Engineer: The target, the TonB C-terminal domain-containing protein from Accumulibacter sp., has this sequence: MQRFLDELEAQARTAPKPSLAQRSLAQAAELGRLQAQRDEQGLLMLERRPDSPPPDPFSLDLYLDGVVKRLNRSAAFVRNDPRSRGVRSAAVQFRINPNGSLKSFAVLNAGDQQDEIAFIRSVVERSIPFAAFPPDIDRAARSLGVTICIQPGRAGGFGFTRLPNGRAC

The starting design is an 82-residue minibinder: SRYSRMSRAEKLADYRRLLAFAQRLLGGRPDLPEEAYAFDVYRAYFAYAYKGLPDDPGTRRIIDRALELMAGFLDELERELS

Here is the predicted structure of the unmutated complex.
């Protein structure tokens, strides 16, 4: 018994130090924490799955371009509604689940356009569900936050646009 | 950090330099899969923040830290391989 315990203690004292790769992956947790802090702001941010790096930015751009196209199709469908002419500059901020449903939704920067806020919400609701997450986004994220700009003045209505690099409206 | 004094374009240029450095150290090295993965994790955080997030102080912090970690990793890897 005693010799066996002595051998176990010796092995523990001589256990190898963590490799460069192991130490580097442990330091990546700091980046994960910094990104998680951003997630709370409703910006273009991933709600990360644990221990997953972020997805390819190109795949993310393709997915979000698809979301914008669907929103614009819904706005075009209601272009002749009198309420479409009342919509002014605003933003929509929402969070998308992996199946394309909304986790959360808000209209921002709308000033005093309360009736238009309700109408904007109805247009967004016509657009859900969005496409399901492609595989690389689904592996990386439990949800995806996005802010999309609303621009008035189109013939018969309003439109949705996404600014490059997640710039604010 | 030296990255905090760089413009956004200078940070991208340094990122491209780091990618070339990583290719020199890790290219053709299937015996270093954990090292390649660790570097790619840092790279993914940089790429997401640089392209996918707005240009604000929180995003700049992620970009700068990812660049620091990539550079430090490659410097240490070079010493281990020498």
């Amino acid at each position: 018994m005693q010799r066996f315990l002595d051998e176990l203690e010796a092995q523990a004292r001589t256990a190898p130090k963590p490799s460069l790769a192991q130490r580097s992956l442990a330091q990546a947790a700091e980046l994960g924490r910094l990104q998680a802090q951003r997630d709370e702001q409703g910006l273009l941010m991933l709600e990360r799955r644990p221990d997953s790096p972020p997805p390819d930015p190109f795949s993310l751009d393709l997915y979000l371009d698809g979301v914008v196209k669907r929103l614009n199709r819904s706005a075009a469908f209601v272009r002749n509604d009198p309420r479409s002419r009342g919509v002014r500059s605003a933003a929509v901020q929402f969070r998308i689940n992996p199946n394309g449903s909304l986790k959360s939704f808000a209209v921002l920067n709308a000033g005093d356009q309360q009736d238009e806020i309700a109408f904007i919400r109805s247009v967004v609701e016509r657009s859900i569900p969005f496409a399901a997450f492609p595989p690389d986004i689904d592996r990386a994220a439990r949800s995806l936050g996005v802010t999309i700009c609303i621009q008035p003045g189109r013939a018969g209505g309003f439109g949705f646009t996404r600014l490059p690099n997640g710039r604010a409206c | 950090s030296r990255y905090s004094r760089m413009s956004r374009a200078e940070k991208l240029a340094d990122y491209r330099r780091l990618l070339a450095f990583a290719q020199r150290l890790l290219g053709g090295r299937p015996d270093l899969p954990e090292e390649a993965y660790a570097f790619d994790v840092y790279r993914a955080y940089f790429a997401y923040a640089y392209k996918g997030l707005p240009d604000d102080p929180g995003t700049r912090r992620i970009i700068d830290r990812a660049l620091e970690l990539m550079a430090g990793f490659l410097d240490e890897l070079e010493r281990e391989l020498s």

Where does it sit?

Analyst: Its second and third helices lie along a helical stretch of the target, from L20 to R38, and reach a proline-rich patch around target P54 and P57. The site mixes exposed leucines with charged residues such as E30, R38 and D56. All structures and changes in binding here are computed, not measured.

Engineer: What happens with Y45D and R65E in the binder?

Analyst: The variant ranks far worse. Binder Y45 lies against target L31, G32, Q35 and P54 and hydrogen-bonds to R48, while binder R65 forms a salt bridge with target E30. The variant has no reliable placement. Losing the ring and putting like charges together could both contribute.

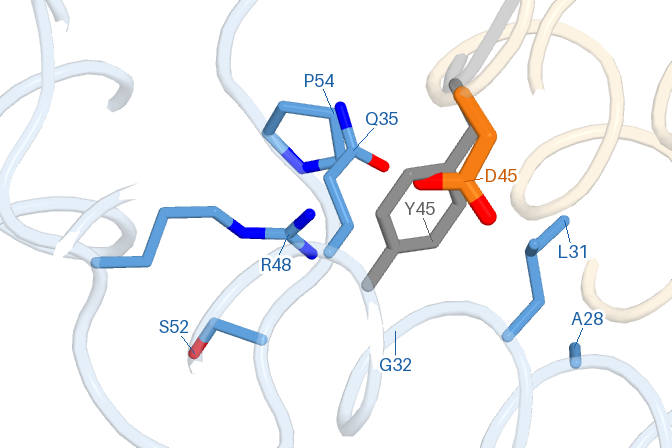
Y45D near target L31, Q35, R48 and P54, with the old side chain gray, the new one orange and target residues blue. Here and below, any dashes link polar atoms that lie close in one sampled model; the text counts only contacts that most of the models share.

Engineer: How about Y42H with A44P?

Analyst: This pair is expected to reduce affinity sharply. Binder Y42 hydrogen-bonds to the backbone of target S24 and rests on A28 and L31, whereas binder A44 only grazes target P53 and P54. No dependable complex emerges. Histidine offers less surface, and proline may distort the second helix.

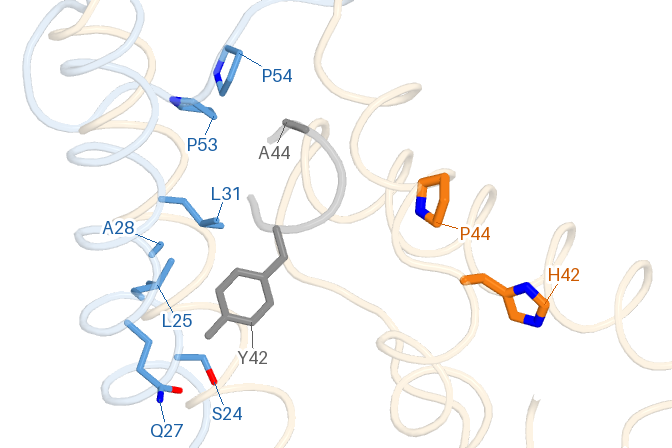
Y42H and A44P, overlaid on the earlier pose, near target S24, A28, P53 and P54.

Engineer: And E34Y with A66D?

Analyst: It ranks much worse. Binder E34 hardly reaches target A21, but A66, in the third helix, sits against target L31. A charge against that leucine is the likelier problem, though the variant's position is uncertain and the mutations aren't separated.

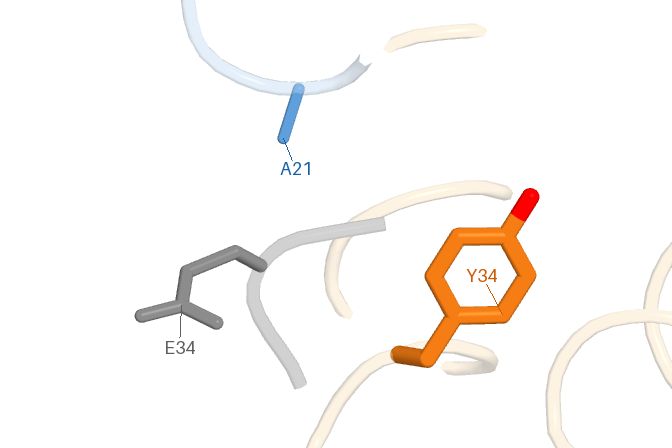
E34Y, overlaid on the earlier pose, near target A21.

Engineer: What do G58R and R61T do?

Analyst: They leave the ranking about level, so the starting design remains the current lead. In the third helix, the new R58 lies against target R38 and Q41, and T61 touches target L34 as the arginine does. Binder Y42 also gains a hydrogen bond to target Q27. Extra contacts don't necessarily bring a predicted gain.

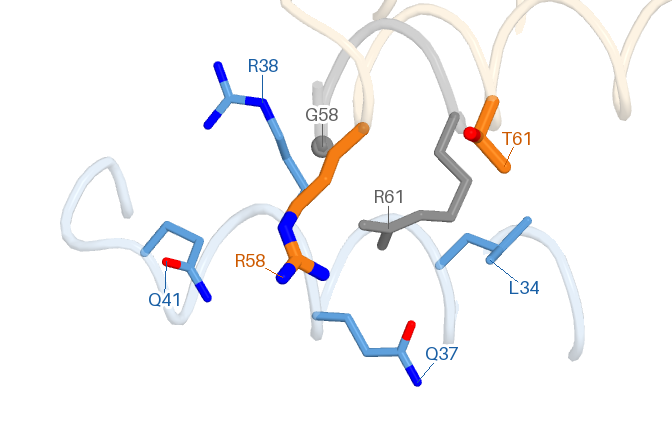
G58R and R61T near target L34, R38 and Q41.

Engineer: What about I62F with E80D?

Analyst: Affinity is expected to fall steeply. Binder I62 nestles among target L34, Q35 and R38, and binder E80 touches target L20. Phenylalanine may be too bulky for that niche, and aspartate has less reach, but there is no trustworthy pose to check either idea.

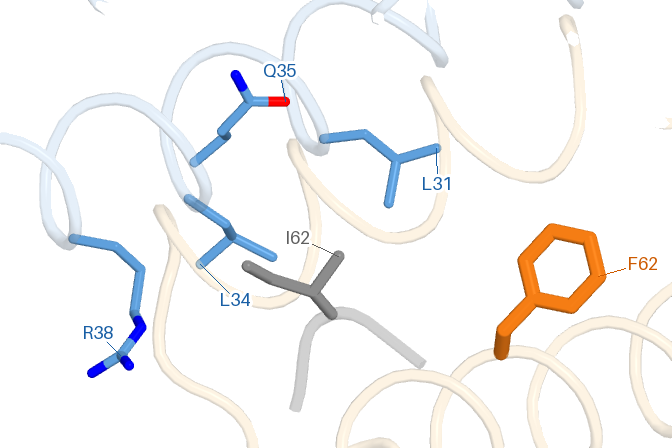
I62F, overlaid on the earlier pose, near target L31, L34, Q35 and R38.

Engineer: How do R65N and E76I fare?

Analyst: They rank far worse. Both original residues, in the third helix, pair a charge while covering leucine: R65 with target E30, L31 and L34, and E76 with target R23 and L20. Neither replacement can form a salt bridge, which may be why the variant finds no convincing placement.

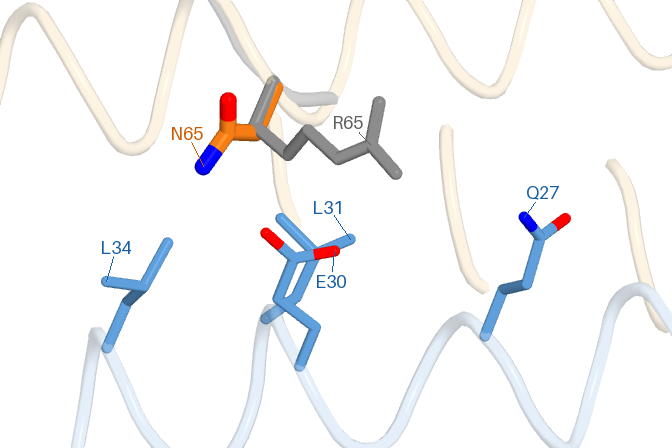
R65N, overlaid on the earlier pose, near target E30, L31 and L34.

Engineer: What comes of A44R and K51Y?

Analyst: This variant is expected to enhance affinity and becomes the current lead. Unlike the short alanine, R44 stretches along target P53 and D56, hydrogen-bonds to the P54 backbone and forms a salt bridge with D136. Binder R43 also pairs with target D56. Y51 gives up the lysine's contact with target P57 and only brushes N165 and G166. Arginine's fit to this acidic region seems the likelier cause, though it isn't isolated.

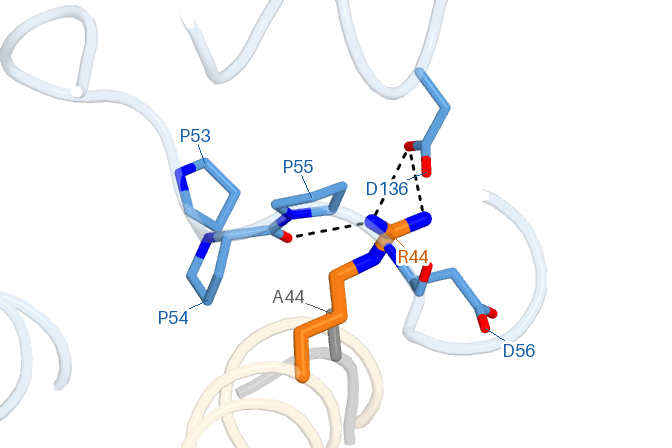
A44R near target P53, P54, D56 and D136.

Engineer: What happens with L69F and F73N?

Analyst: The variant ranks well below the current lead. Along the third helix, L69 meets target Q27 and L31, and F73 covers target L20 and S24. One mutation adds bulk and the other trades a nonpolar ring for a small amide. Either could spoil the fit, and the modelled arrangement is unreliable.

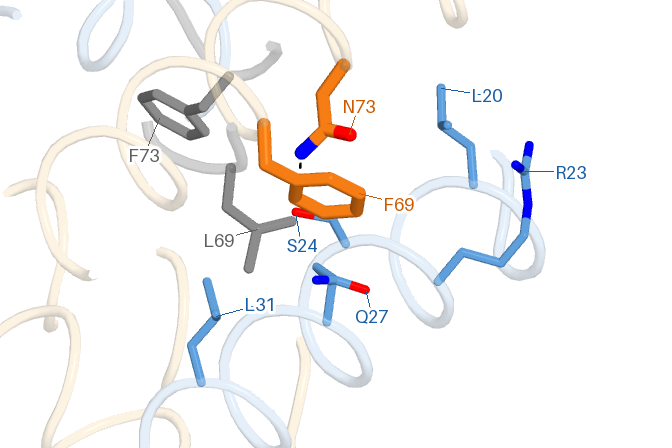
L69F and F73N near target L20, S24, Q27 and L31.

Engineer: And E34D with G52Y?

Analyst: It ranks better, and both mutations join the current lead. Binder position 34 stays marginal, skimming target A21. Glycine 52, late in the second helix, has no lasting contact, but the tyrosine lies on target M45, P57 and L60 and hydrogen-bonds to D61. A hydroxyl-tipped ring suits a nonpolar patch edged by an acid, so it probably supplies the gain, though it isn't tried alone.

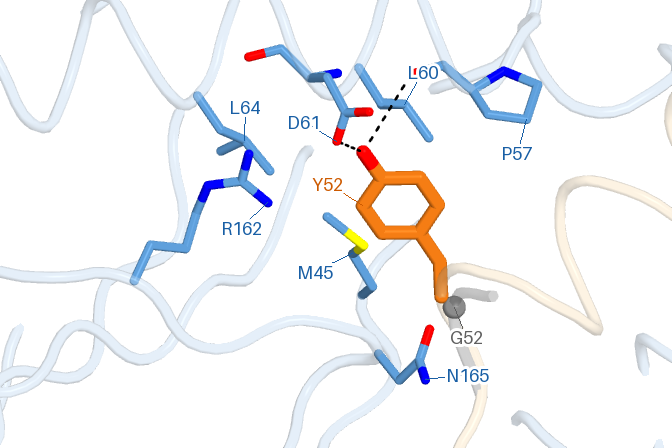
G52Y near target M45, P57, L60 and D61.

Engineer: What does P33A do?

Analyst: It is expected to enhance affinity and is carried forward. Neither residue, near the start of the binder's second helix, keeps contact with the target. Binder R44 now also rests on target P54. The helix may settle slightly differently, but the contacts don't establish a cause.

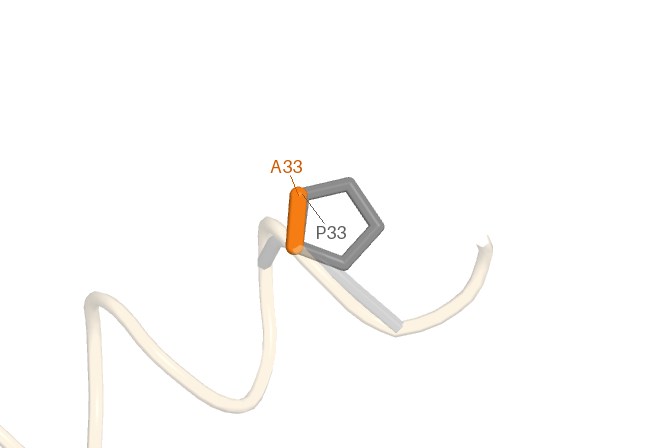
P33A, with no target residue close enough to be drawn.

Engineer: How about A38K with F73L?

Analyst: A large drop in affinity is predicted. Binder A38 fits against target A21 and L25, where a long, charged lysine would probably be cramped. Leucine at binder 73 stays nonpolar but offers target L20 and S24 less surface. With no credible pose, the two effects can't be told apart.

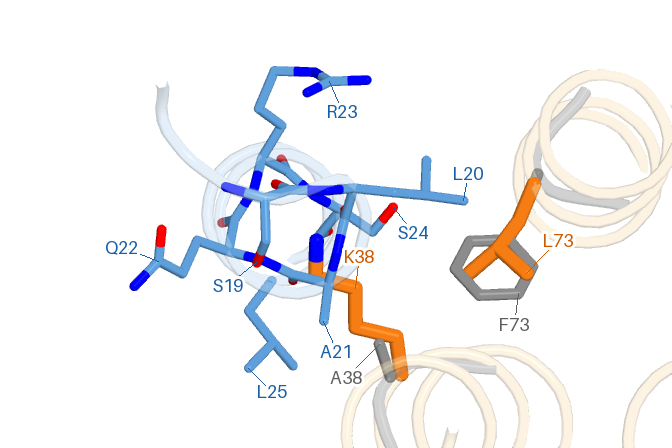
A38K and F73L, overlaid on the earlier pose, near target L20, A21, S24 and L25.

Engineer: What about Y42H alone?

Analyst: It ranks far worse. Histidine keeps the hydrogen bond to the target S24 backbone and the contact with A28, and even adds a hydrogen bond to the serine, but loses tyrosine's close fit against it. The larger ring seems to matter more than added polar bonding. This mutation could also account for the earlier result with A44P.

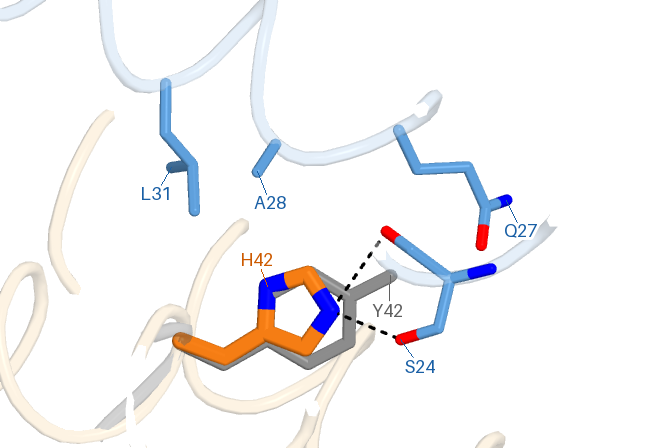
Y42H near target S24, Q27, A28 and L31.

Engineer: And L69G?

Analyst: That is expected to reduce affinity greatly. Glycine leaves the leucine's place against target Q27 and L31 empty. Binder R65 also stops lying against target E30 and L31, although binder Y42 picks up L31. The leucine probably both fills space and supports its neighbor, and glycine may loosen the helix.

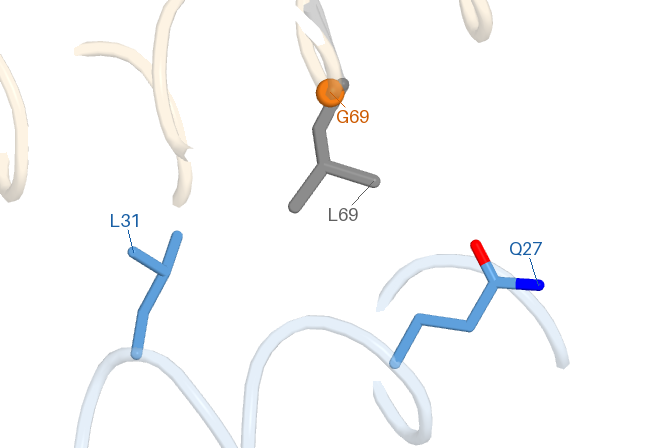
L69G near target Q27 and L31.

Engineer: How do R43H and E76V compare with the current lead?

Analyst: They rank worse. Binder H43 scarcely reaches target D56, and V76 still touches target L20 but cannot pair with R23, so both positions lose their salt bridges. Binder R61 and E80 also slip off target L34 and L20, respectively. The lost charge pairing plausibly contributes, in unknown shares.

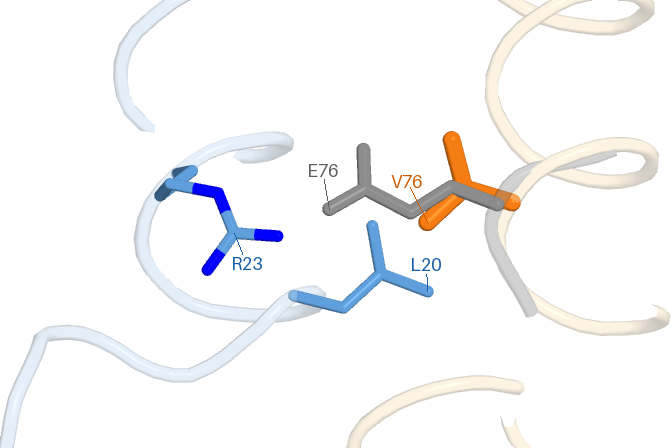
E76V near target L20 and R23.

Engineer: What do Y45P and A47V do?

Analyst: The variant ranks much worse. Binder Y45 spans target L31, G32, Q35, P53 and P54, and binder A47 sits against target P57. Proline removes that bridging ring and may kink the helix, while valine may crowd P57. These are inferences, since the variant has no dependable pose.

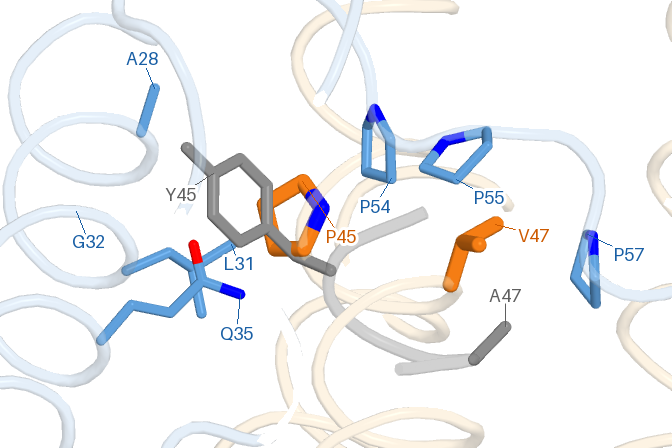
Y45P and A47V near target L31, Q35, P54 and P57.

Engineer: And Y37I with R44L?

Analyst: The pair is expected to reduce affinity. Binder I37 loses the tyrosine's contact with target L25. L44 touches target P53 and D56 but lacks arginine's hydrogen bond to the P54 backbone and its salt bridge with D136. Elsewhere, binder Y42 gains target L31 and Y52 bonds to the target P57 backbone, while binder R61 leaves target L34. The losses apparently outweigh the gains.

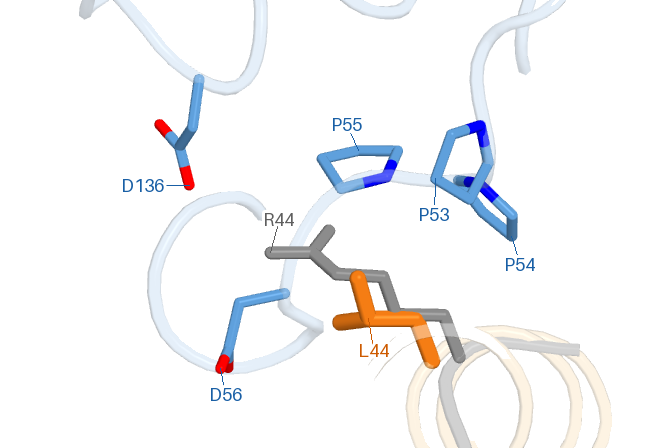
R44L near target P53, P54, D56 and D136.

Engineer: Which design comes out best overall?

Analyst: The one carrying P33A, E34D, A44R, K51Y and G52Y. It ranks far better than the start, and its interface is predicted with confidence. In it, binder Y51 rests on target P57, and binder Y52 also meets target L43 and L44.

Its sequence is: SRYSRMSRAEKLADYRRLLAFAQRLLGGRPDLADEAYAFDVYRRYFAYAYYYLPDDPGTRRIIDRALELMAGFLDELERELS

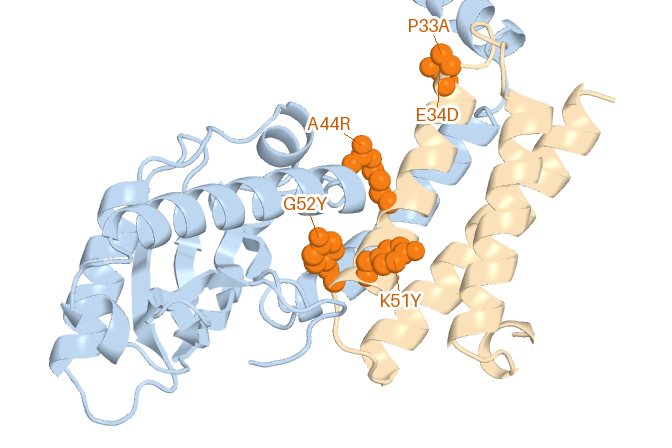
The whole final complex, with the target pale blue, the binder pale orange and side chains that differ from the start as orange spheres.

Engineer: So what does this target want from a binder?

Analyst: The predictions favor nonpolar cover along the target helix, from binder Y37, Y42, Y45, I62, L69 and F73, with small alanines at 38 and 66. Single mutations make the clearest cases for tyrosine at 42 and leucine at 69. Around the target's prolines, they favor a compact A47 and tyrosines at 48 and 52. Away from the target, alanine ranks above proline at binder 33.

They also favor long, charged side chains opposite complementary charges: binder R43, R44, R65 and E76 facing target D56, D136, E30 and R23, respectively. Much of this evidence comes from paired mutations, so individual roles are less certain.

The modelled results argue against shrinking the main nonpolar side chains, putting bulk or charge into snug sites, placing proline in the middle of the second helix, or giving up those salt bridges.